# Reading a Designed Interface on a DsrE Family Protein

The target is a DsrE family protein from Archaea; the sequence shown may be one domain of it. The binder is a small designed protein of 89 residues.

Target sequence: MCGKLLVVILSGDDQYKVQWGLRLALNSYRHPYGEKLVDDVKVLLFGLGCSIVNPKMPYYEKFKERINALTDASVEVATCVSIVKQINLEEESKVLGIKLVHASVYTSQCVSEGYTIMTF

Starting binder sequence: MLEYLKRRVKRIDRFSKDELRALYYEAYAYDNQLETQIFDAEIEMIQLRRRGRANSSRYRRLEREAATLKRRLKEVHALGRRVVRRLKQ

This is the structural model for those sequences.
């Protein structure tokens, strides 16, 4: 049993934390050396992390590439429905294949299912 | 570092499991260094593009540098895959 990982992206204003968090999520599930290091990986965009899908953000195209790589690898990417509605990014999240969830319910379910949580 | 890793991988059939694990971590440490350098270059390129400087000589130098680093990264990935295959034997 290799375990299960929930990567929470909180620091959407820190392009390095976002990059490293998304990279860790992908490489844990689809390592470039051909390994699957954990049984499952999920990504939650929360707080300022919800804003990385805003096309007006300076690094949007780079973050979009990373999100597409995750969804292409069948890694679930979710975002906080309350925040994205408040900042008007609901549709931008949906078009990238991001699941809209209630963050506290979603994280509680991950905890109950045995996910280890890492925040960036 | 890439040439060093290539030379070691040539002798990979003679490595113990502990030596293979050490080689794995050496390759992945270099992998992380390359990824950081690539990302730094790409961030600066984005900043230059936002200032209207995408046709500058600085931008072209960063573009060439990133391309070189990406080629090296692909070679490190191939070496890493060989190490992993050996570890599973």
């Amino acid at each position: 049993m290799c375990g299960k990982l929930l990567v929470v992206i909180l620091s959407g204003d820190d392009q390095y934390k976002v990059q490293w968090g998304l990279r860790l999520a992908l490489n844990s599930y689809r390592h470039p050396y051909g390994e699957k290091l954990v049984d499952d990986v999920k990504v939650l965009l929360f707080g300022l992390g919800c804003s990385i899908v805003n096309p007006k953000m300076p690094y949007y195209e780079k973050f979009k590439e990373r999100i597409n790589a995750l969804t292409d690898a069948s890694v679930e990417v979710a975002t906080c429905v309350s925040i994205v509605k408040q900042i008007n990014l609901e549709e931008e999240s949906k078009v990238l294949g991001i699941k809209l969830v209630h963050a506290s319910v979603y994280t509680s379910q991950c905890v109950s299912e045995g996910y280890t949580i890492m925040t960036f | 570092m890439l040439e060093y890793l290539k030379r070691r991988v040539k002798r990979i059939d003679r490595f113990s499991k502990d030596e293979l694990r050490a080689l794995y971590y050496e390759a992945y440490a270099y992998d992380n260094q390359l990824e950081t350098q690539i990302f730094d270059a790409e961030i600066e390129m984005i900043q230059l593009r936002r200032r209207g400087r995408a046709n500058s000589s600085r931008y072209r130098r960063l573009e060439r540098e990133a391309a070189t680093l990406k080629r090296r990264l692909k070679e490190v990935h191939a070496l890493g895959r060989r190490v992993v295959r050996r570890l599973k034997q």

## The site on the target

Where does the binder sit? It covers a patch built from two kinds of surface. The target's helices supply Q15, Y16, Q19, W20, R23, K62 and R66, a mix of aromatic, polar and positively charged side chains. Its loops supply H31, P32, Y33, G34, E35, L37, K56, P58 and Y59.

What does the starting binder put there? Mostly its helix 2, with help from helix 3. Binder D31 and E35 form salt bridges with target R23, and binder E42 forms one with target K62. Binder Y24 and Y28 lie against target Y33, while binder I43 and I46 rest on target Y59. From helix 3, binder H77, R81 and V84 reach the loop around P32 and Y33.

How are the effects known? Both the structures and the outcomes are computed, not measured in a laboratory. Each mutant is compared with the incumbent, the best design so far.

## Helix 2, from R23 to Y59

Does combining D31W, E35Q and R50Y reduce the binder's affinity for the target?

Result: Yes, predicted affinity seems to drop sharply, and the incumbent stays. In the incumbent, binder D31 and E35 both form salt bridges with target R23, and R50 lies against target P58. The mutant's predicted placement is too uncertain for its new contacts to be read. A likely factor is the loss of two negative charges facing a positive arginine, but the three mutations are not separated here.

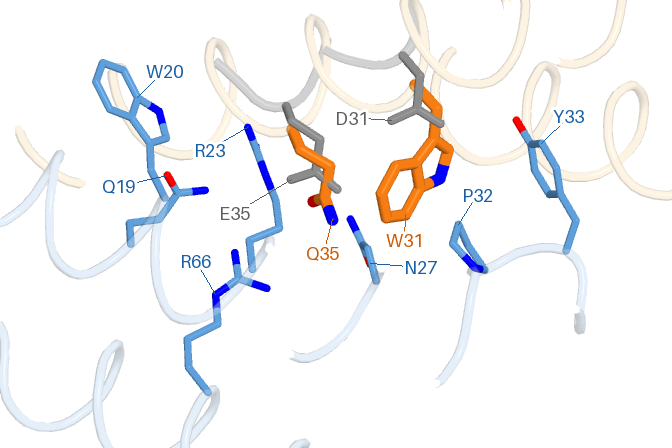
Close-up of D31W and E35Q, with the old side chains in gray, the new ones in orange and target residues including R23, W20 and Y33 in blue. These views use one predicted model apiece and draw its polar contacts as dashes; the description keeps to bonds found in a majority of the models.

In the computational model, does I43L tighten or loosen the complex with the target?

Result: Neither; the modelled complex is about as good as before, and the incumbent stays. Binder I43, in helix 2, rests on target Y59. L43 keeps that contact and also touches target Q15 and Y16. The swap exchanges one greasy side chain for another of the same size, which probably explains why so little changes.

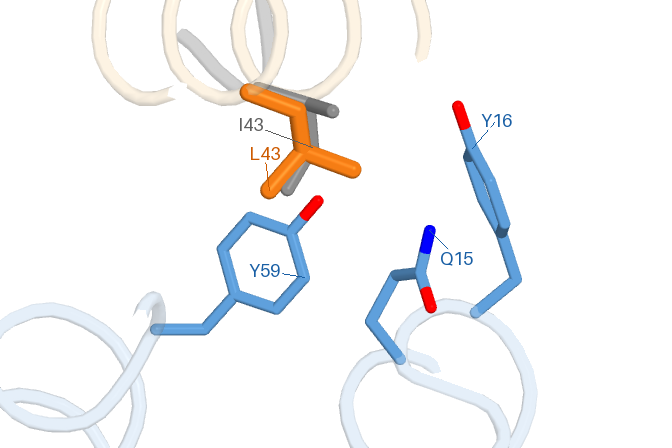
Close-up of I43L beside target Q15, Y16 and Y59.

Is the variant with T36A, I46L and V84M going to bind the target worse?

Result: Yes, worse by prediction, so the incumbent stays. Binder I46 leaves target Y59 and L46 touches target E61 instead. In helix 3, V84 contacts target Y33 and E35, whereas M84 keeps only E35. Residue 36 merely grazes target W20 either way, and binder Q47 loses its hydrogen bond to target Y59. The weaker hold on the two tyrosines may account for the drop, though no single mutation can be blamed.

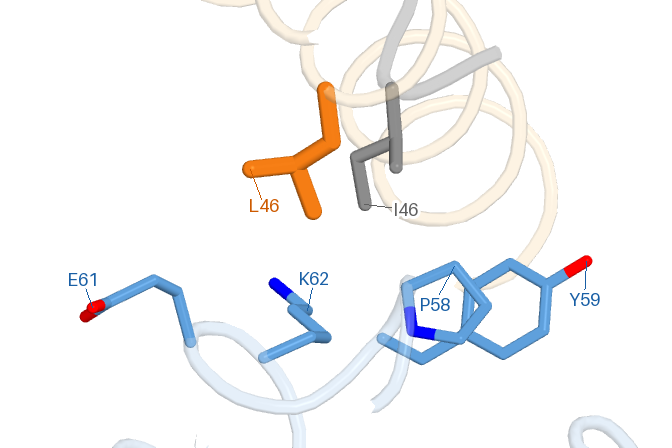
Close-up of I46L beside target P58, Y59, E61 and K62.

## The loop around Y33 and E35

Which direction does binding move with Y24R?

Result: Upward, in the prediction, and the mutant becomes the new incumbent, carrying R24 forward. Binder Y24, in helix 2, lies against target Y33 and hydrogen-bonds to target E35. R24 gives up both for a salt bridge with E35. Nearby, binder A27 now touches Y33, and binder Y28 trades a hydrogen bond to target N27 for one to E35. The likely reason is charge: a positive arginine suits a negative glutamate.

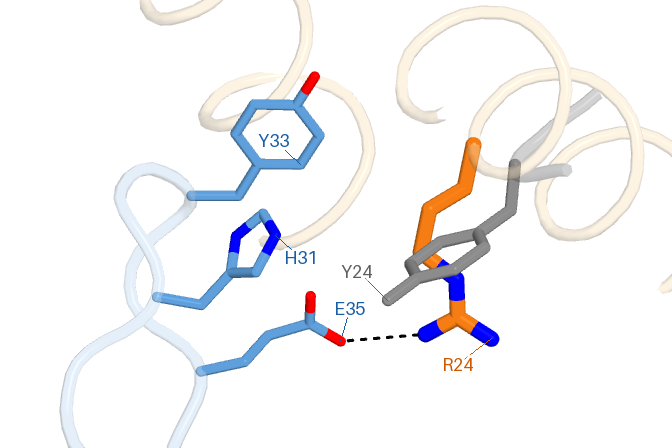
Close-up of Y24R beside target H31, Y33 and E35.

Describe the change in predicted affinity resulting from F15M.

Result: Predicted affinity holds steady, and the incumbent stays. Residue 15 sits in a binder loop and has no lasting contact with the target, either as phenylalanine or as methionine. With nothing at the interface to gain or lose, a flat result is what one would expect.

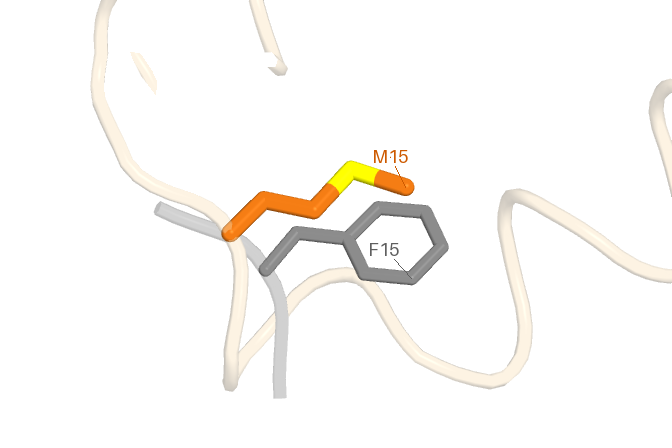
Close-up of F15M, where no target residue is close enough to be drawn.

Does combining Y28R, E42H and R81Q reduce the binder's affinity for the target?

Result: Yes, affinity seems to decrease in the model, and the incumbent stays. Binder Y28 touches target H31 and Y33 and hydrogen-bonds to E35; R28 keeps Y33 and gains a salt bridge with E35, but leaves H31. Binder E42 has a salt bridge with target K62, which H42 replaces with a hydrogen bond and direct contact. Q81 still touches Y33 and adds a hydrogen bond to the backbone of target P32. Binder Q47 loses its hydrogen bond to Y59. Losing the negative charge opposite K62 may matter, but the mutations are not tested apart.

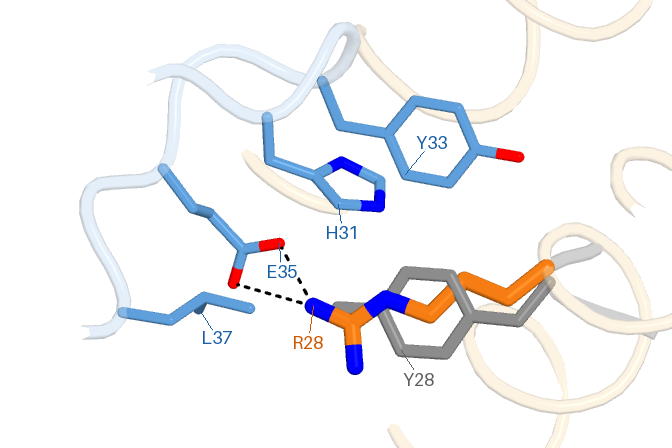
Close-up of Y28R beside target H31, Y33, E35 and L37.

In the computational model, does Y28W tighten or loosen the complex with the target?

Result: Neither; the modelled complex scarcely changes in quality, and the incumbent stays. W28 keeps its contact with target Y33 but loses the tyrosine's contact with H31 and its hydrogen bond to E35. One aromatic side chain replaces another, so the surviving contact with aromatic Y33 may be enough to offset those losses.

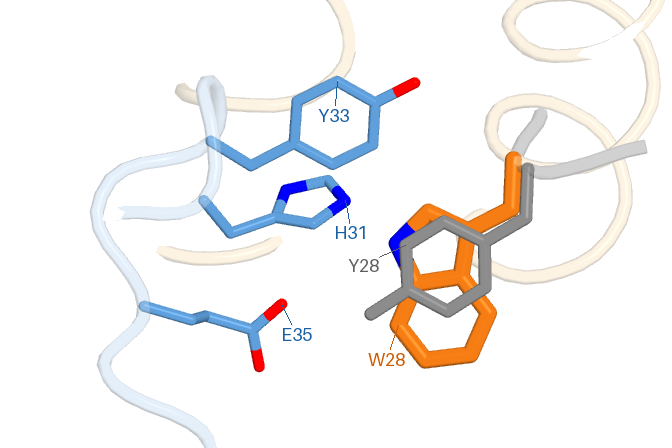
Close-up of Y28W beside target H31, Y33 and E35.

Is the Y28E variant going to bind the target worse?

Result: No, better, according to the prediction. The mutant becomes the incumbent, so E28 now joins R24. The new side chain lies against target H31 and hydrogen-bonds to it, while the backbone of residue 28 hydrogen-bonds to target Y33. The tyrosine's own contact with Y33 and its hydrogen bond to E35 disappear, but binder R24 now touches Y33 as well. A polar, acidic side chain probably suits H31 better than a bulky aromatic one.

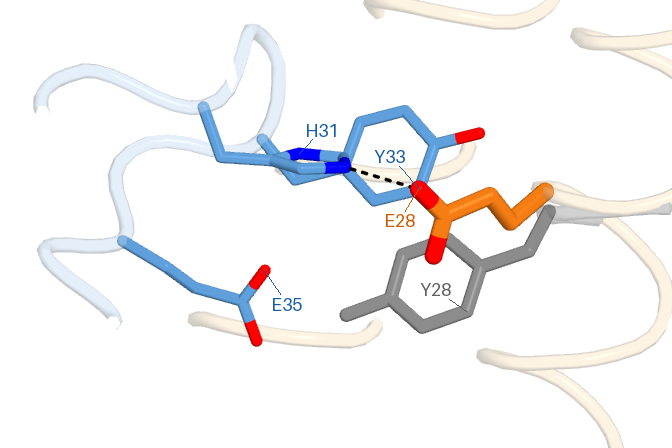
Close-up of Y28E beside target H31, Y33 and E35.

Which direction does binding move with A27L?

Result: Nowhere; it stays flat in the prediction, and the incumbent keeps A27. Residue 27, in helix 2, lies against target Y33 and hydrogen-bonds to it through its backbone, both before and after. Elsewhere, binder F39 gains contact with target K62. The larger greasy side chain reaches no new target residue, which fits the lack of change.

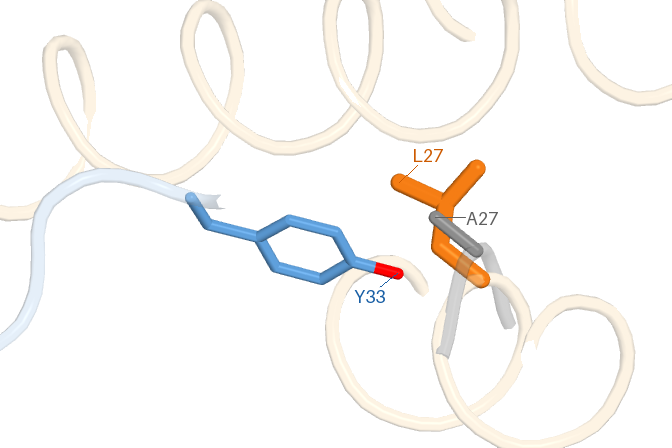
Close-up of A27L beside target Y33.

Describe the change in predicted affinity resulting from R24L.

Result: Predicted affinity falls steeply, and the incumbent keeps R24. The leucine still touches target Y33, but the salt bridge with target E35 is gone. Binder E28 also loses its backbone hydrogen bond to Y33, and binder I43 loses contact with target Q15. The clearest likely cause is that an uncharged leucine cannot pair with the negative E35.

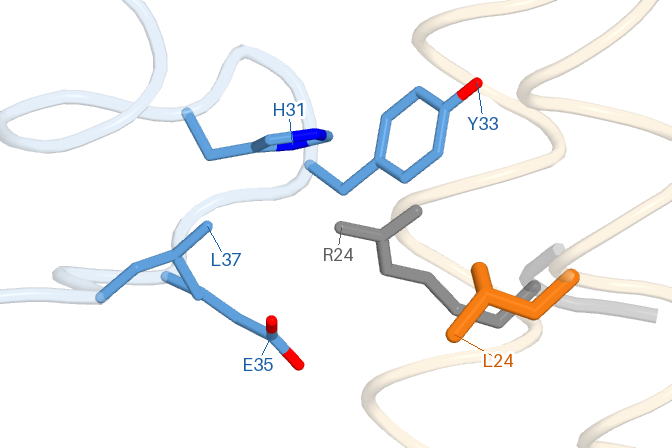
Close-up of R24L beside target H31, Y33, E35 and L37.

## The acidic side chains and helix 3

Does combining E28H, E35H and E42W reduce the binder's affinity for the target?

Result: Yes, and the predicted loss is large, so the incumbent stays. H28 touches target H31 and Y33 but loses the hydrogen bonds made by E28. Binder E35 has salt bridges with target R23 and R66; H35 offers hydrogen bonds to Q19 and R23 and contact with W20. W42 touches target Y59 and K62 but gives up the salt bridge with K62. Removing three negative charges from a site rich in positive ones is a plausible cause, with the shares of each mutation unknown.

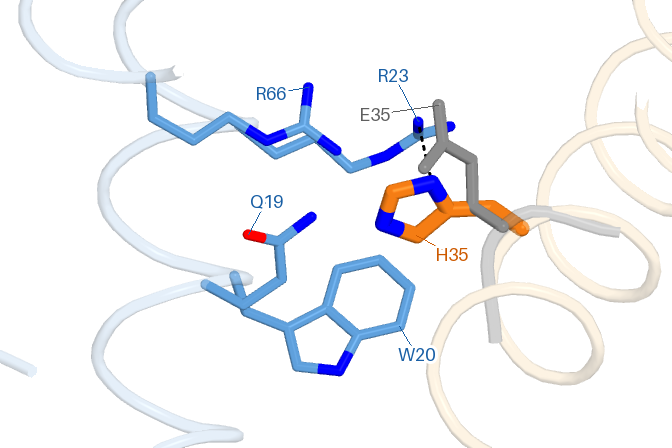
Close-up of E35H beside target Q19, W20, R23 and R66.

In the computational model, does L73Q tighten or loosen the complex with the target?

Result: Neither; the modelled complex performs about the same, and the incumbent keeps L73. Residue 73 lies in helix 3 and has no steady target contact as leucine; as glutamine it only brushes target R23. Elsewhere, binder N32 comes to rest on target W20 and binder E35 gains a hydrogen bond to target Q19. These extras bring no visible benefit, and the contacts do not say why.

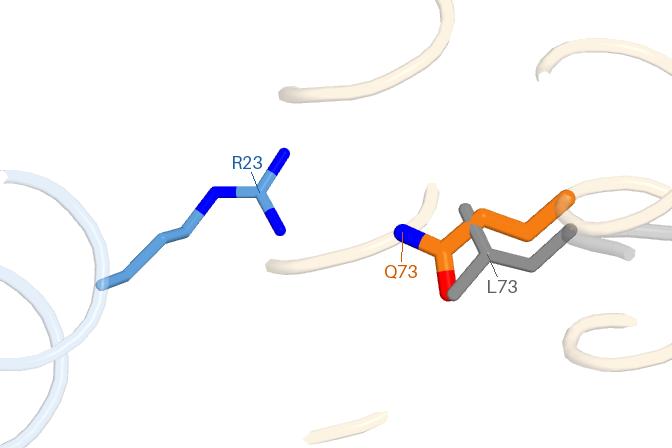
Close-up of L73Q beside target R23.

Is the E65R variant going to bind the target worse?

Result: No, about equally, by prediction, and the incumbent stays. Binder residue 65, in helix 3, makes no lasting contact with the target before or after. Even a full reversal of charge seems to matter little at a position this far from the target's side chains.

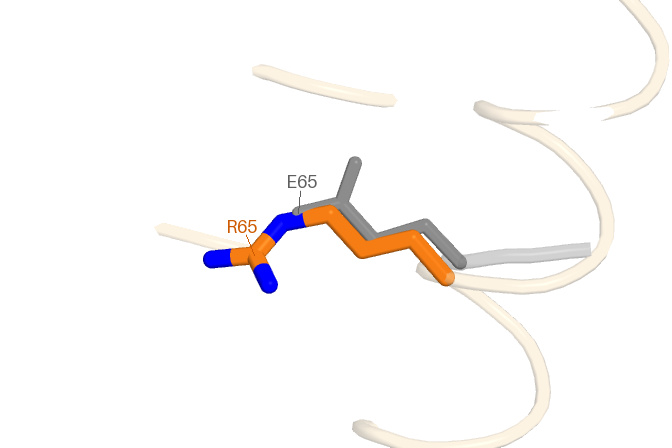
Close-up of E65R, where no target residue is close enough to be drawn.

## Both helices together

Which direction does binding move when A27L, T36A and L73Q are combined?

Result: Upward, in the prediction, and the mutant becomes the incumbent, carrying L27, A36 and Q73 forward. L27 keeps its contact with target Y33 and its backbone hydrogen bond there. A36 grazes target W20 just as T36 does, and Q73 lightly touches target R23. Binder N32 gains contact with W20 and E35 a hydrogen bond to Q19, while E28 loses its backbone hydrogen bond to Y33. The contacts do not explain the gain: A27L and L73Q are each flat alone, and T36A is never tested alone.

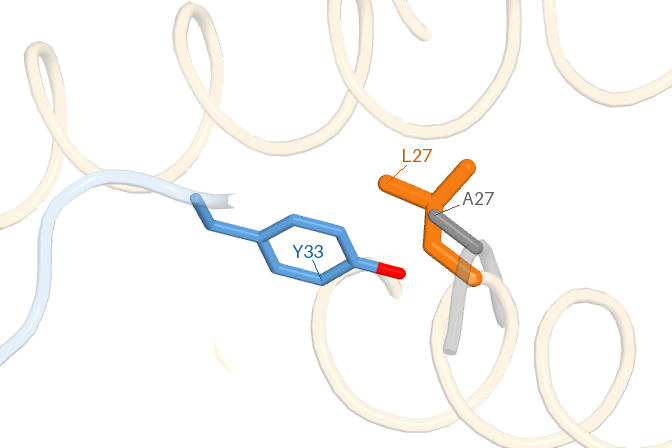
Close-up of A27L beside target Y33.

Describe the change in predicted affinity resulting from R24L, I46D and G80A together.

Result: Predicted affinity falls by a large margin, and the incumbent stays. L24 keeps contact with target Y33 but loses the salt bridge with E35. D46 only skims target P58, Y59 and E61, where I46 sits firmly against P58 and Y59. A80, in helix 3, gains contact with Y33. Binder L27 loses both its contacts with Y33, and E28 its hydrogen bond to H31. The lost charge pair at E35 is a likely contributor, since R24L alone also costs a great deal; the other two shares are unclear.

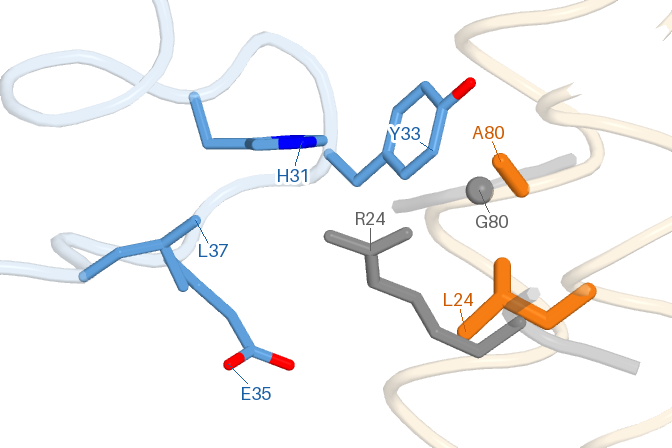
Close-up of R24L and G80A beside target H31, Y33, E35 and L37.

Does E35Q reduce the binder's affinity for the target?

Result: No, affinity seems steady in the model, and the incumbent keeps E35. The glutamine loses the salt bridges with target R23 and R66 and the hydrogen bond to Q19. It still touches W20 and R23 and hydrogen-bonds to R23. Binder A36 and F39 also gain contact with W20. A polar side chain that still engages R23 may be enough here, even without the charge.

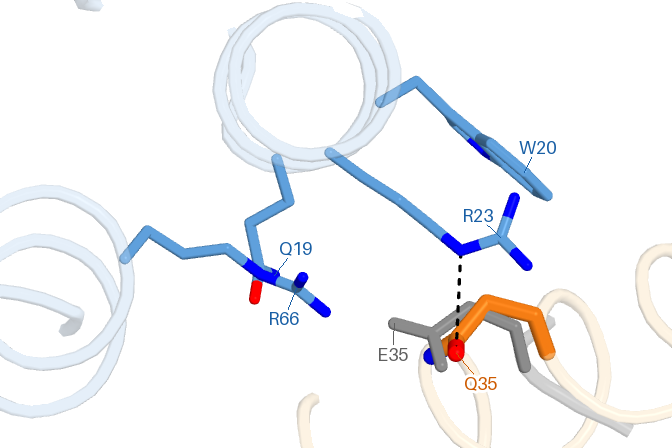
Close-up of E35Q beside target Q19, W20, R23 and R66.

## The complete interface

Which design is the overall best? It is the incumbent carrying Y24R, Y28E, A27L, T36A and L73Q, predicted to bind far better than the starting design, with a confidently modelled interface.

Final binder sequence: MLEYLKRRVKRIDRFSKDELRALRYELEAYDNQLEAQIFDAEIEMIQLRRRGRANSSRYRRLEREAATLKRRQKEVHALGRRVVRRLKQ

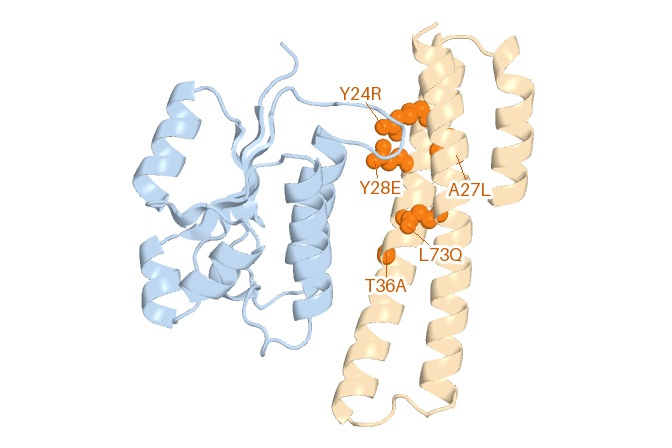
The whole final complex, with the target in pale blue, the binder in pale orange and the side chains that differ from the start as orange spheres.

What does this target want from a binder? At target E35, the predictions favor a positive side chain: arginine at binder position 24 beats tyrosine, and leucine there is costly. Near H31, glutamate at position 28 is favored over tyrosine, with tryptophan no better than tyrosine.

What suits the positive patch of R23, R66 and K62? The model keeps acids at binder positions 31, 35 and 42. Position 35 tolerates glutamine, so its charge is not strictly needed. Replacements at 31 and 42 appear only in losing combinations, so the case for those acids is suggestive, not proven.

What suits Y59 and P58? Greasy side chains at positions 43 and 46. Isoleucine and leucine look interchangeable at 43, while leucine and aspartate at 46 appear only in combinations that lose.

What is best avoided? Above all, removing the positive charge at position 24; with less certainty, stripping several acids at once. Positions 15 and 65, away from the target, offer little to gain, and single changes at 27 and 73 are flat even though they join T36A in a winning combination.